# A minibinder on a trypsin-like peptidase

Our starting design is a helical minibinder of 66 residues, and its target is a trypsin-like peptidase domain-containing protein from an Omnitrophica bacterium.

Target: MLSGLRSAVVEIIAEDASHFRKGAGVVMRRDGLIVCNMHTVQGASRILIRYDRTGRRPARIIRVFPEYDLILLKIDPPAPLSPVRLAGKQDVSLRQTVYHIGSSFLLDGTISEGRITGLGSSKSEIVHGNKDIDIIRLDIQLFKGDSGGPLFDQEGRLIGMVVAADTTRDRVSFAVPVNKIKKILSAP

Starting design: FTIREWAEELIEAFRRHNPGRRVTARRARRFLADRLRSFLSPLAQAALEEVIRIAEEYEREGRDPR

In silico complex, binder last:
């Protein structure tokens, strides 16, 4: 199941004046629309996307969504890419087993397993009838060098993008749910 | 969960790391400055702001309930 993710996960290589930053992104459309964390590419002079071991393409920025730490990138691939499957709104639940994929996945296949430990709102006030979950809490340890990346369910569907860690404790991290990714795909 | 619930957890983390010290806005801000790795700045700001608000409430009331 998770082995099929290789065709939908891409490596982001962001070049700046003195260093490279790497992250993981996901294919949204066959024609080369890619979603990744905004912070991975912020400030970069050049963005490359590696979609297999030999295939690389320069990416251009389509649209930036700072409020979600998300960015839409576009490449022109030589053949159609395989889009990620997206989880439904009802496919995300407490204690669900989930998998985080970082920048090294295409090289070494490393996948971090954990659980959803909280579903919540980034807003400080509770609004009656508000059912829009906008943040997922996880027990996945983010290591130094991991700068986000996609989160998948056991069926290989995208459920979110990791955006934060609370290092006052072990294994506390946070992701933006896939509903926000769907929202940016439909934005005018 | 809510931002307030997370903020309360961060305050408990401050207490565990700083036994015997009162929770104050200044100390909490310093403690969290490099402990919330967040690339989603509204989330990090909301959490920090809520911690500060709780700490200021303690300062005005002259108490740290724990």
């Amino acid at each position: 199941m998770l082995s099929g993710l290789r065709s939908a996960v891409v490596e982001i290589i962001a070049e700046d004046a003195s260093h490279f930053r790497k992250g993981a992104g996901v294919v949204m459309r066959r024609d080369g629309l890619i979603v990744c964390n905004m912070h991975t590419v912020q400030g970069a002079s050049r963005i490359l996307i590696r979609y297999d071991r030999t295939g690389r393409r320069p990416a251009r920025i389509i649209r930036v969504f700072p409020e979600y730490d998300l960015i839409l990138l576009k490449i022109d691939p030589p053949a159609p890419l395989s889009p990620v499957r997206l989880a439904g709104k009802q496919d995300v639940s407490l204690r669900q087993t989930v998998y985080h994929i970082g920048s090294s996945f295409l090289l070494d296949g490393t996948i971090s397993e954990g659980r959803i430990t909280g579903l919540g709102s980034s807003k400080s006030e509770i609004v009656h009838g508000n059912k829009d979950i906008d943040i997922i809490r996880l027990d996945i340890q983010l290591f130094k060098g991991d700068s986000g990346g996609p989160l998948f369910d056991q069926e290989g569907r995208l459920i979110g993008m990791v955006v934060a860690a609370d290092t006052t404790r072990d294994r506390v991290s946070f992701a933006v749910p896939v509903n926000k990714i769907k929202k940016i795909l439909s934005a005018p | 969960f809510t931002i307030r619930e997370w903020a309360e957890e961060l305050i408990e983390a401050f207490r565990r790391h700083n036994p015997g010290r009162r929770v104050t806005a200044r100390r909490a801000r310093r403690f969290l400055a490099d402990r919330l790795r967040s690339f989603l700045s509204p989330l990090a700001q909301a959490a920090l702001e809520e911690v500060i608000r709780i700490a200021e409430e303690y300062e005005r009331e002259g108490r740290d309930p724990r």

The binder's N-terminus lies against target Ile135 and Phe174, while helices 1 and 2 meet the stretch from Asp166 to Arg169. A central binder loop, between helices 2 and 3, forms backbone hydrogen bonds with target Val163, Ala165 and Thr167.

All structures and outcomes here are computed, and none has been checked by experiment. We compare each variant with the reference, meaning the best design so far.

## The central loop and its surroundings

We begin with F31L+E50Q, a change predicted to hurt binding badly. In the reference, binder Phe31 rests on target Thr168, and binder Glu50 only grazes target Ser124. The variant gives up a ring and a charge, and has no reliable pose to tell us which matters.

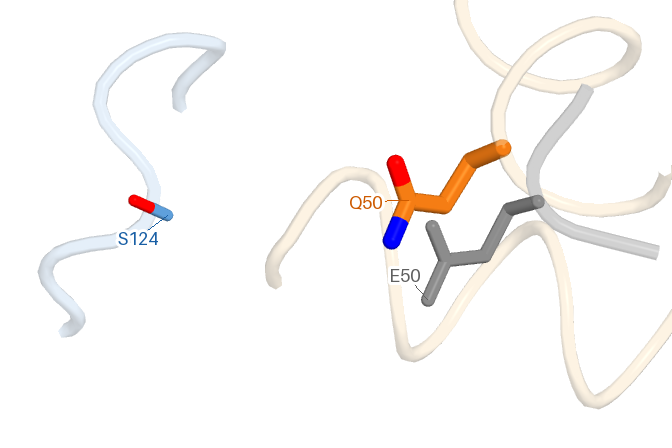
E50Q near target Ser124, with the old side chain gray, the new one orange and target residues blue. These views use one predicted model apiece and draw its polar contacts as dashes; the text counts only contacts that most of the models share.

Next, E9S+F39W is expected to make the design bind worse. Serine cannot keep Glu9's salt bridges to target Arg137 and Arg169, and tryptophan adds bulk where Phe39 meets target His39 and Ser147. Either could be responsible, and the variant's placement is uncertain.

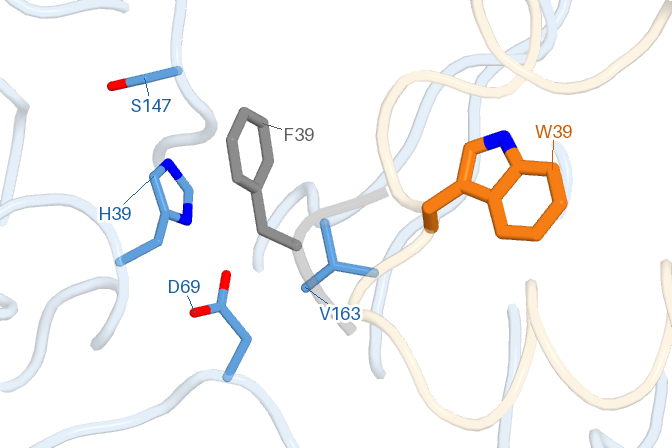
F39W overlaid on the reference pose, with target His39, Asp69, Ser147 and Val163.

For S38F+L40G, predicted binding is stronger than the reference's. Ser38 only brushes target Val163 and Ala164, whereas Phe38 settles against both, plus His39, Leu142 and Asp146 through Gly148. Gly40 gives up leucine's contacts with target Glu67, Tyr68 and Val163, and binder Glu50 gains a hydrogen bond to target Ser124. The ring may fill space, or glycine may free the loop to bend. Both swaps go into the new reference.

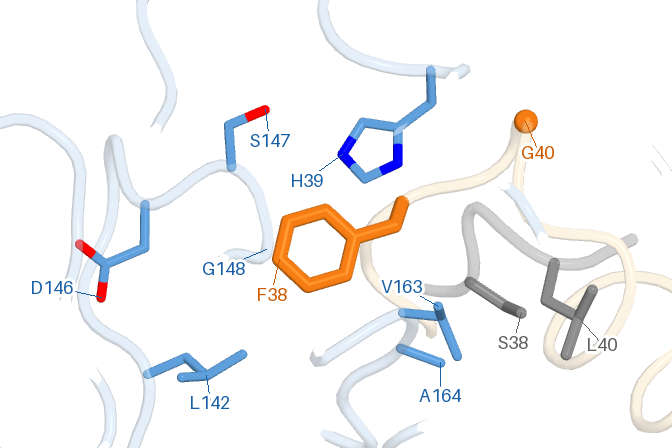
S38F+L40G with target His39, Leu142, Ser147, Val163 and Ala164.

With F1M+R35F, the binder is expected to bind far less tightly, and no dependable pose emerges. Methionine removes the ring that lies against target Ile135, Arg137 and Phe174. Phenylalanine replaces Arg35, which touches target Thr168 and bonds through its backbone to Thr167. We cannot divide the blame.

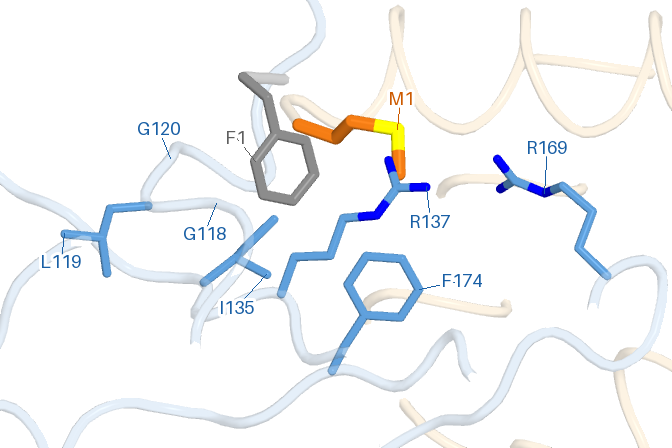
F1M overlaid on the reference pose, with target Ile135, Arg137 and Phe174.

Predicted binding with F38P improves. Proline keeps only target His39 and Ser147 from the ring's broad footprint, and binder Thr2 loses its hold on target Ser124 and Glu125. Contacts therefore don't explain the gain; perhaps proline's restricted backbone holds the loop in a suitable shape. Pro38 joins Gly40 in the reference.

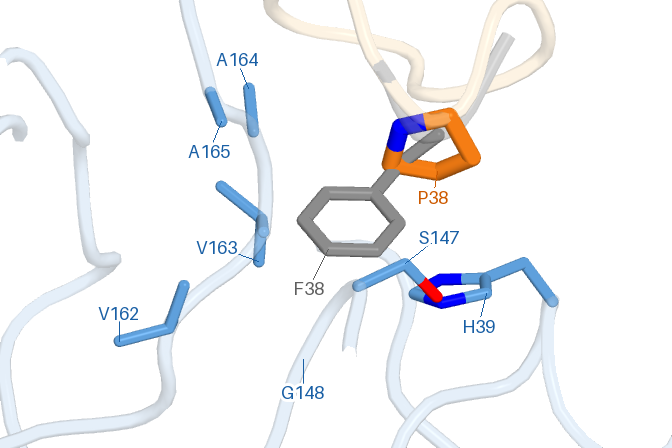
F38P with target His39, Ser147, Val163 and Ala164.

## Helix 1 and the edge of the loop

The R4F change is predicted to hurt binding. Binder Arg4 leans on target Ser124, while Phe4 only skims Ser122 and Lys123, although binder Glu49 picks up target Ile126. A hydrophobic ring may be a somewhat poorer match for this polar surface. We keep arginine.

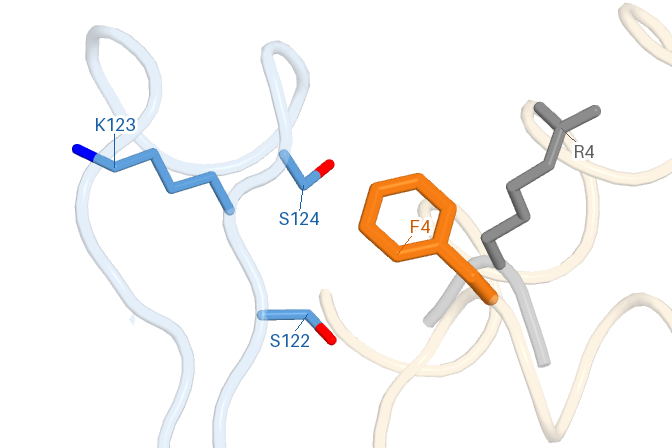
R4F with target Ser122, Lys123 and Ser124.

R37W should leave the design binding about as before, by prediction. Tryptophan trades arginine's contact with target Thr167 for Lys144, Gly145 and a hydrogen bond to the Asp146 backbone. Binder Phe1 gains target Leu119, but binder Pro38, Ser41 and Pro42 each lose an interaction. The backbone bond to target Ala165 survives, and may matter more than the side chain. The reference stays.

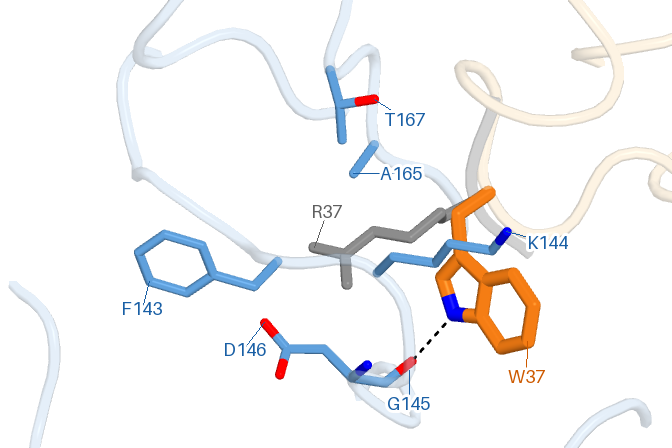
R37W with target Lys144, Gly145, Asp146, Ala165 and Thr167.

Combining them as R4F+R37W gives predicted binding on par with the reference's. This time Phe4 keeps the contact with target Ser124, and Trp37 again reaches Lys144 and Gly145 while holding Ala165. The cost of Phe4 thus seems to depend on context, perhaps on whether it can reach Ser124. Neither swap is kept.

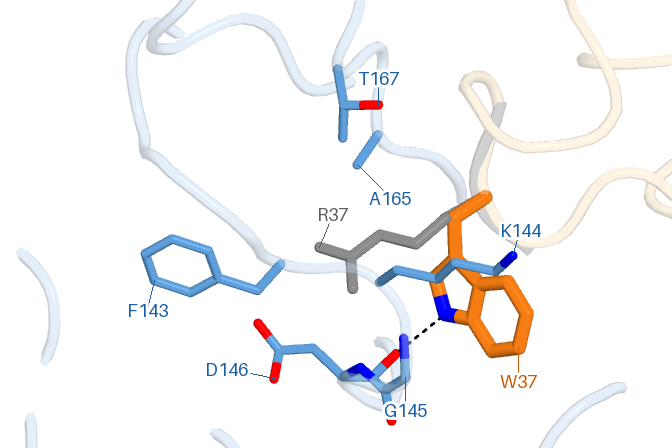
R37W in the double variant, with target Lys144, Gly145 and Ala165.

## The N-terminus and the Asp166–Thr168 stretch

With F31L alone, the binder is expected to bind much less tightly. Phe31's sole target partner is Thr168, yet leucine leaves no trustworthy pose. This swap could account for our first variant's result by itself. The ring may also brace the binder's own fold.

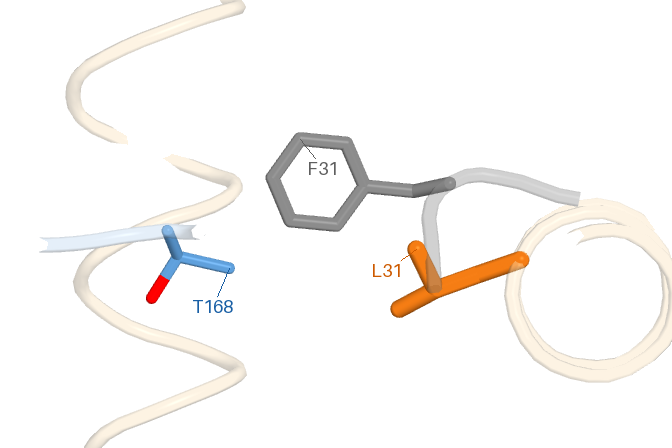
F31L overlaid on the reference pose, with target Thr168.

Predicted binding with F1L+L36Y worsens sharply. Leucine offers less flat surface than Phe1 to target Ile135, Arg137 and Phe174, and tyrosine may crowd the spot where Leu36 meets target Asp166. Without a credible pose, both remain suspects.

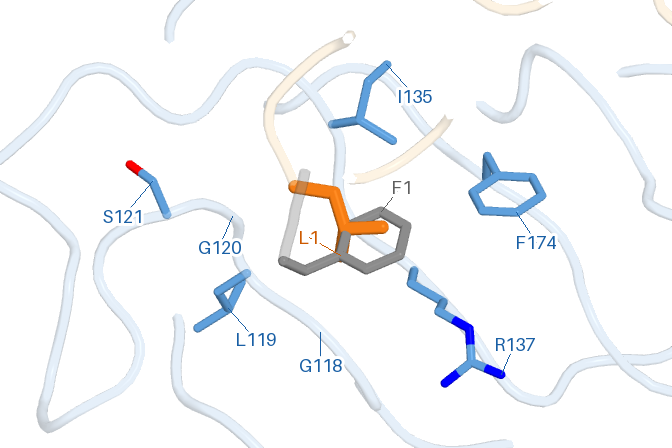
F1L with target Gly120, Ile135, Arg137 and Phe174.

The F1L+F31Y change is also predicted to hurt binding severely, leaving the placement unresolved. The N-terminal ring is gone again, and the ring beside target Thr168 gains a hydroxyl that may not fit. Every variant lacking Phe1 fares poorly, but each carries another swap.

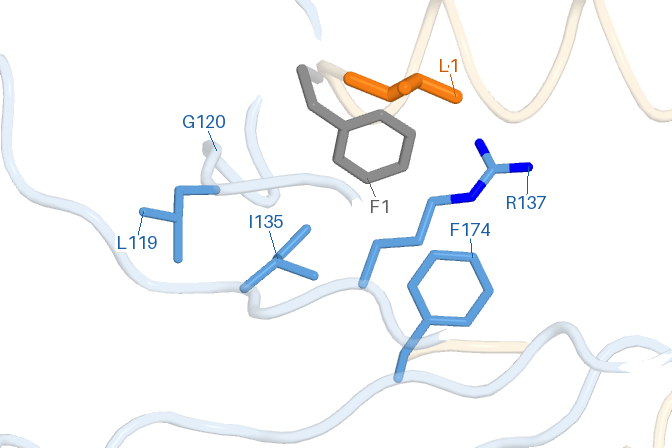
F1L overlaid on the reference pose, with target Leu119, Ile135, Arg137 and Phe174.

L36G is expected to make the design bind far worse, with no settled pose. Glycine removes the side chain lying on target Asp166. It may also loosen the backbone between binder Arg35 and Arg37, which pairs with the target.

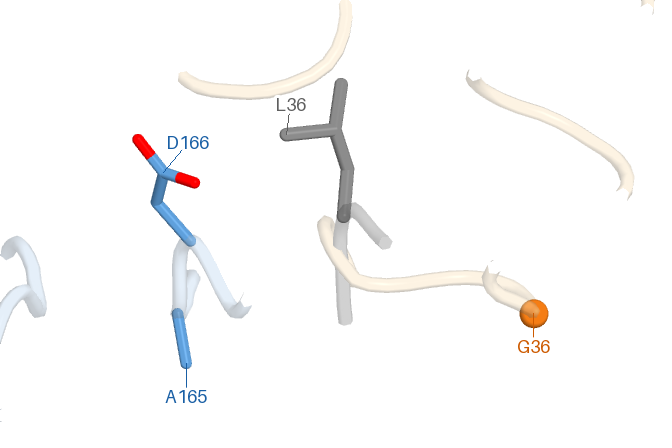
L36G overlaid on the reference pose, with target Ala165 and Asp166.

For I3Q, predicted binding is much weaker than the reference's. Binder Ile3 lies along target Ser122 through Ser124, with backbone bonds to Ser121 and Lys123. Glutamine yields no convincing pose, which suggests that a compact, nonpolar side chain helps seat this end of helix 1. The reference still carries only Pro38 and Gly40 as changes.

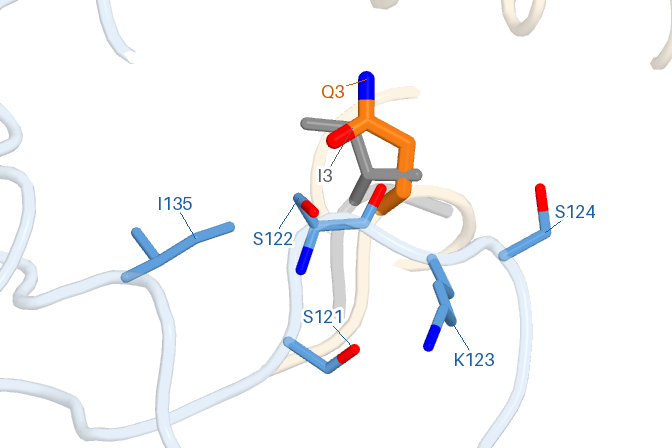
I3Q overlaid on the reference pose, with target Ser121 through Ser124 and Ile135.

## Helix 3 and the central loop

With F39R+E57R, the binder is expected to bind more tightly. Binder Phe39 no longer touches the target consistently in this reference, and neither do Glu57 or the two new arginines. The gains appear elsewhere: binder Arg4 forms a salt bridge with target Asp132, Leu10 meets target Asp166, and Pro42 meets target Met38. The effect is probably indirect, through charge or shape, and we cannot credit either swap alone. Both enter the reference.

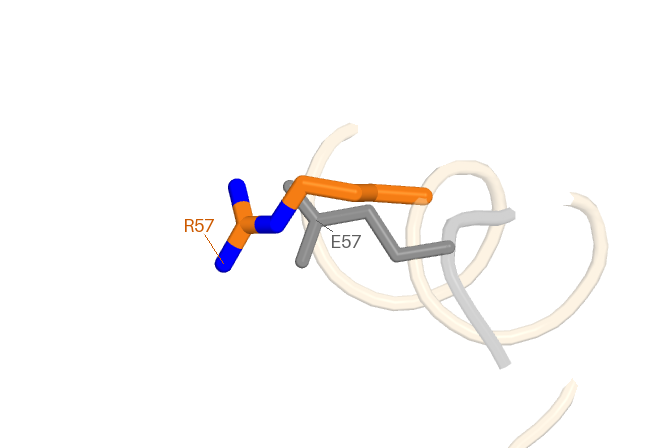
E57R, with no target residue close enough to be drawn.

Predicted binding with R37W+P38F holds about level. Trp37 keeps the backbone bond to target Ala165 and adds Leu142 through Lys144 and Thr167. Phe38 spreads beyond target His39 and Ser147 to neighbors including Val162 through Ala164, and binder Pro42 gains target Pro66. All that extra contact brings no clear benefit, so the reference stands.

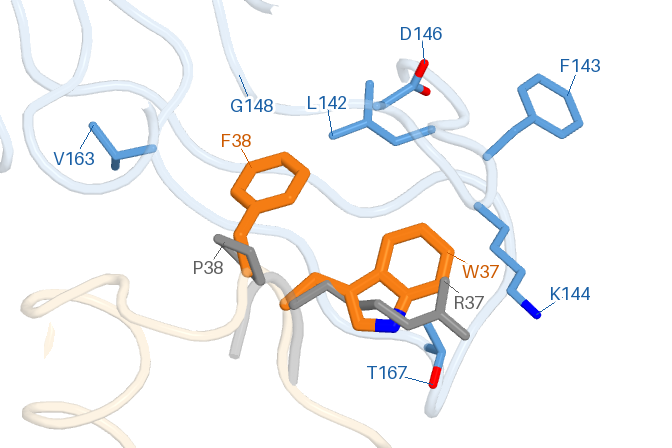
R37W+P38F with target Leu142, Phe143, Lys144, Asp146 and Val163.

## The whole interface

The best design overall carries S38P+F39R+L40G+E57R. It is predicted to bind far better than the start, with a confidently modelled interface.

Final design: FTIREWAEELIEAFRRHNPGRRVTARRARRFLADRLRPRGSPLAQAALEEVIRIAERYEREGRDPR

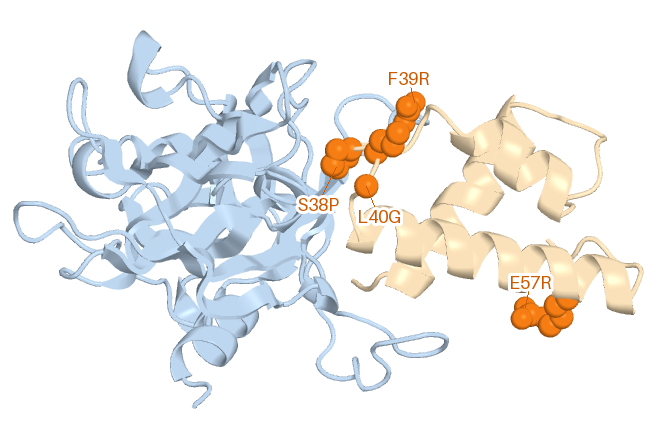
The final complex, with the target pale blue, the binder pale orange and the changed side chains as orange spheres.

So what does this target want? The predictions favor nonpolar side chains at the binder's main contacts: Ile3, which ends up on target Ile135, Phe31 on Thr168, and Leu36 on Asp166. Single swaps support those three. Phe1 against target Ile135 and Phe174, and acidic Glu9 facing Arg137 and Arg169, look worth keeping too, though they are only changed in pairs. Binder Arg4 supplies a positive partner for target Asp132, and Trp6, never varied, hydrogen-bonds to Asp166.

In the central loop, the predictions favor backbone pairing with target Ala165 and Thr167, and proline at binder position 38. Gly40 and the arginines at 39 and 57 belong to favorable pairs, with their individual roles unresolved. They argue against making position 3 polar, shrinking 31 or 36, or adding aromatic bulk at 37 and 38 simply to touch more of the target.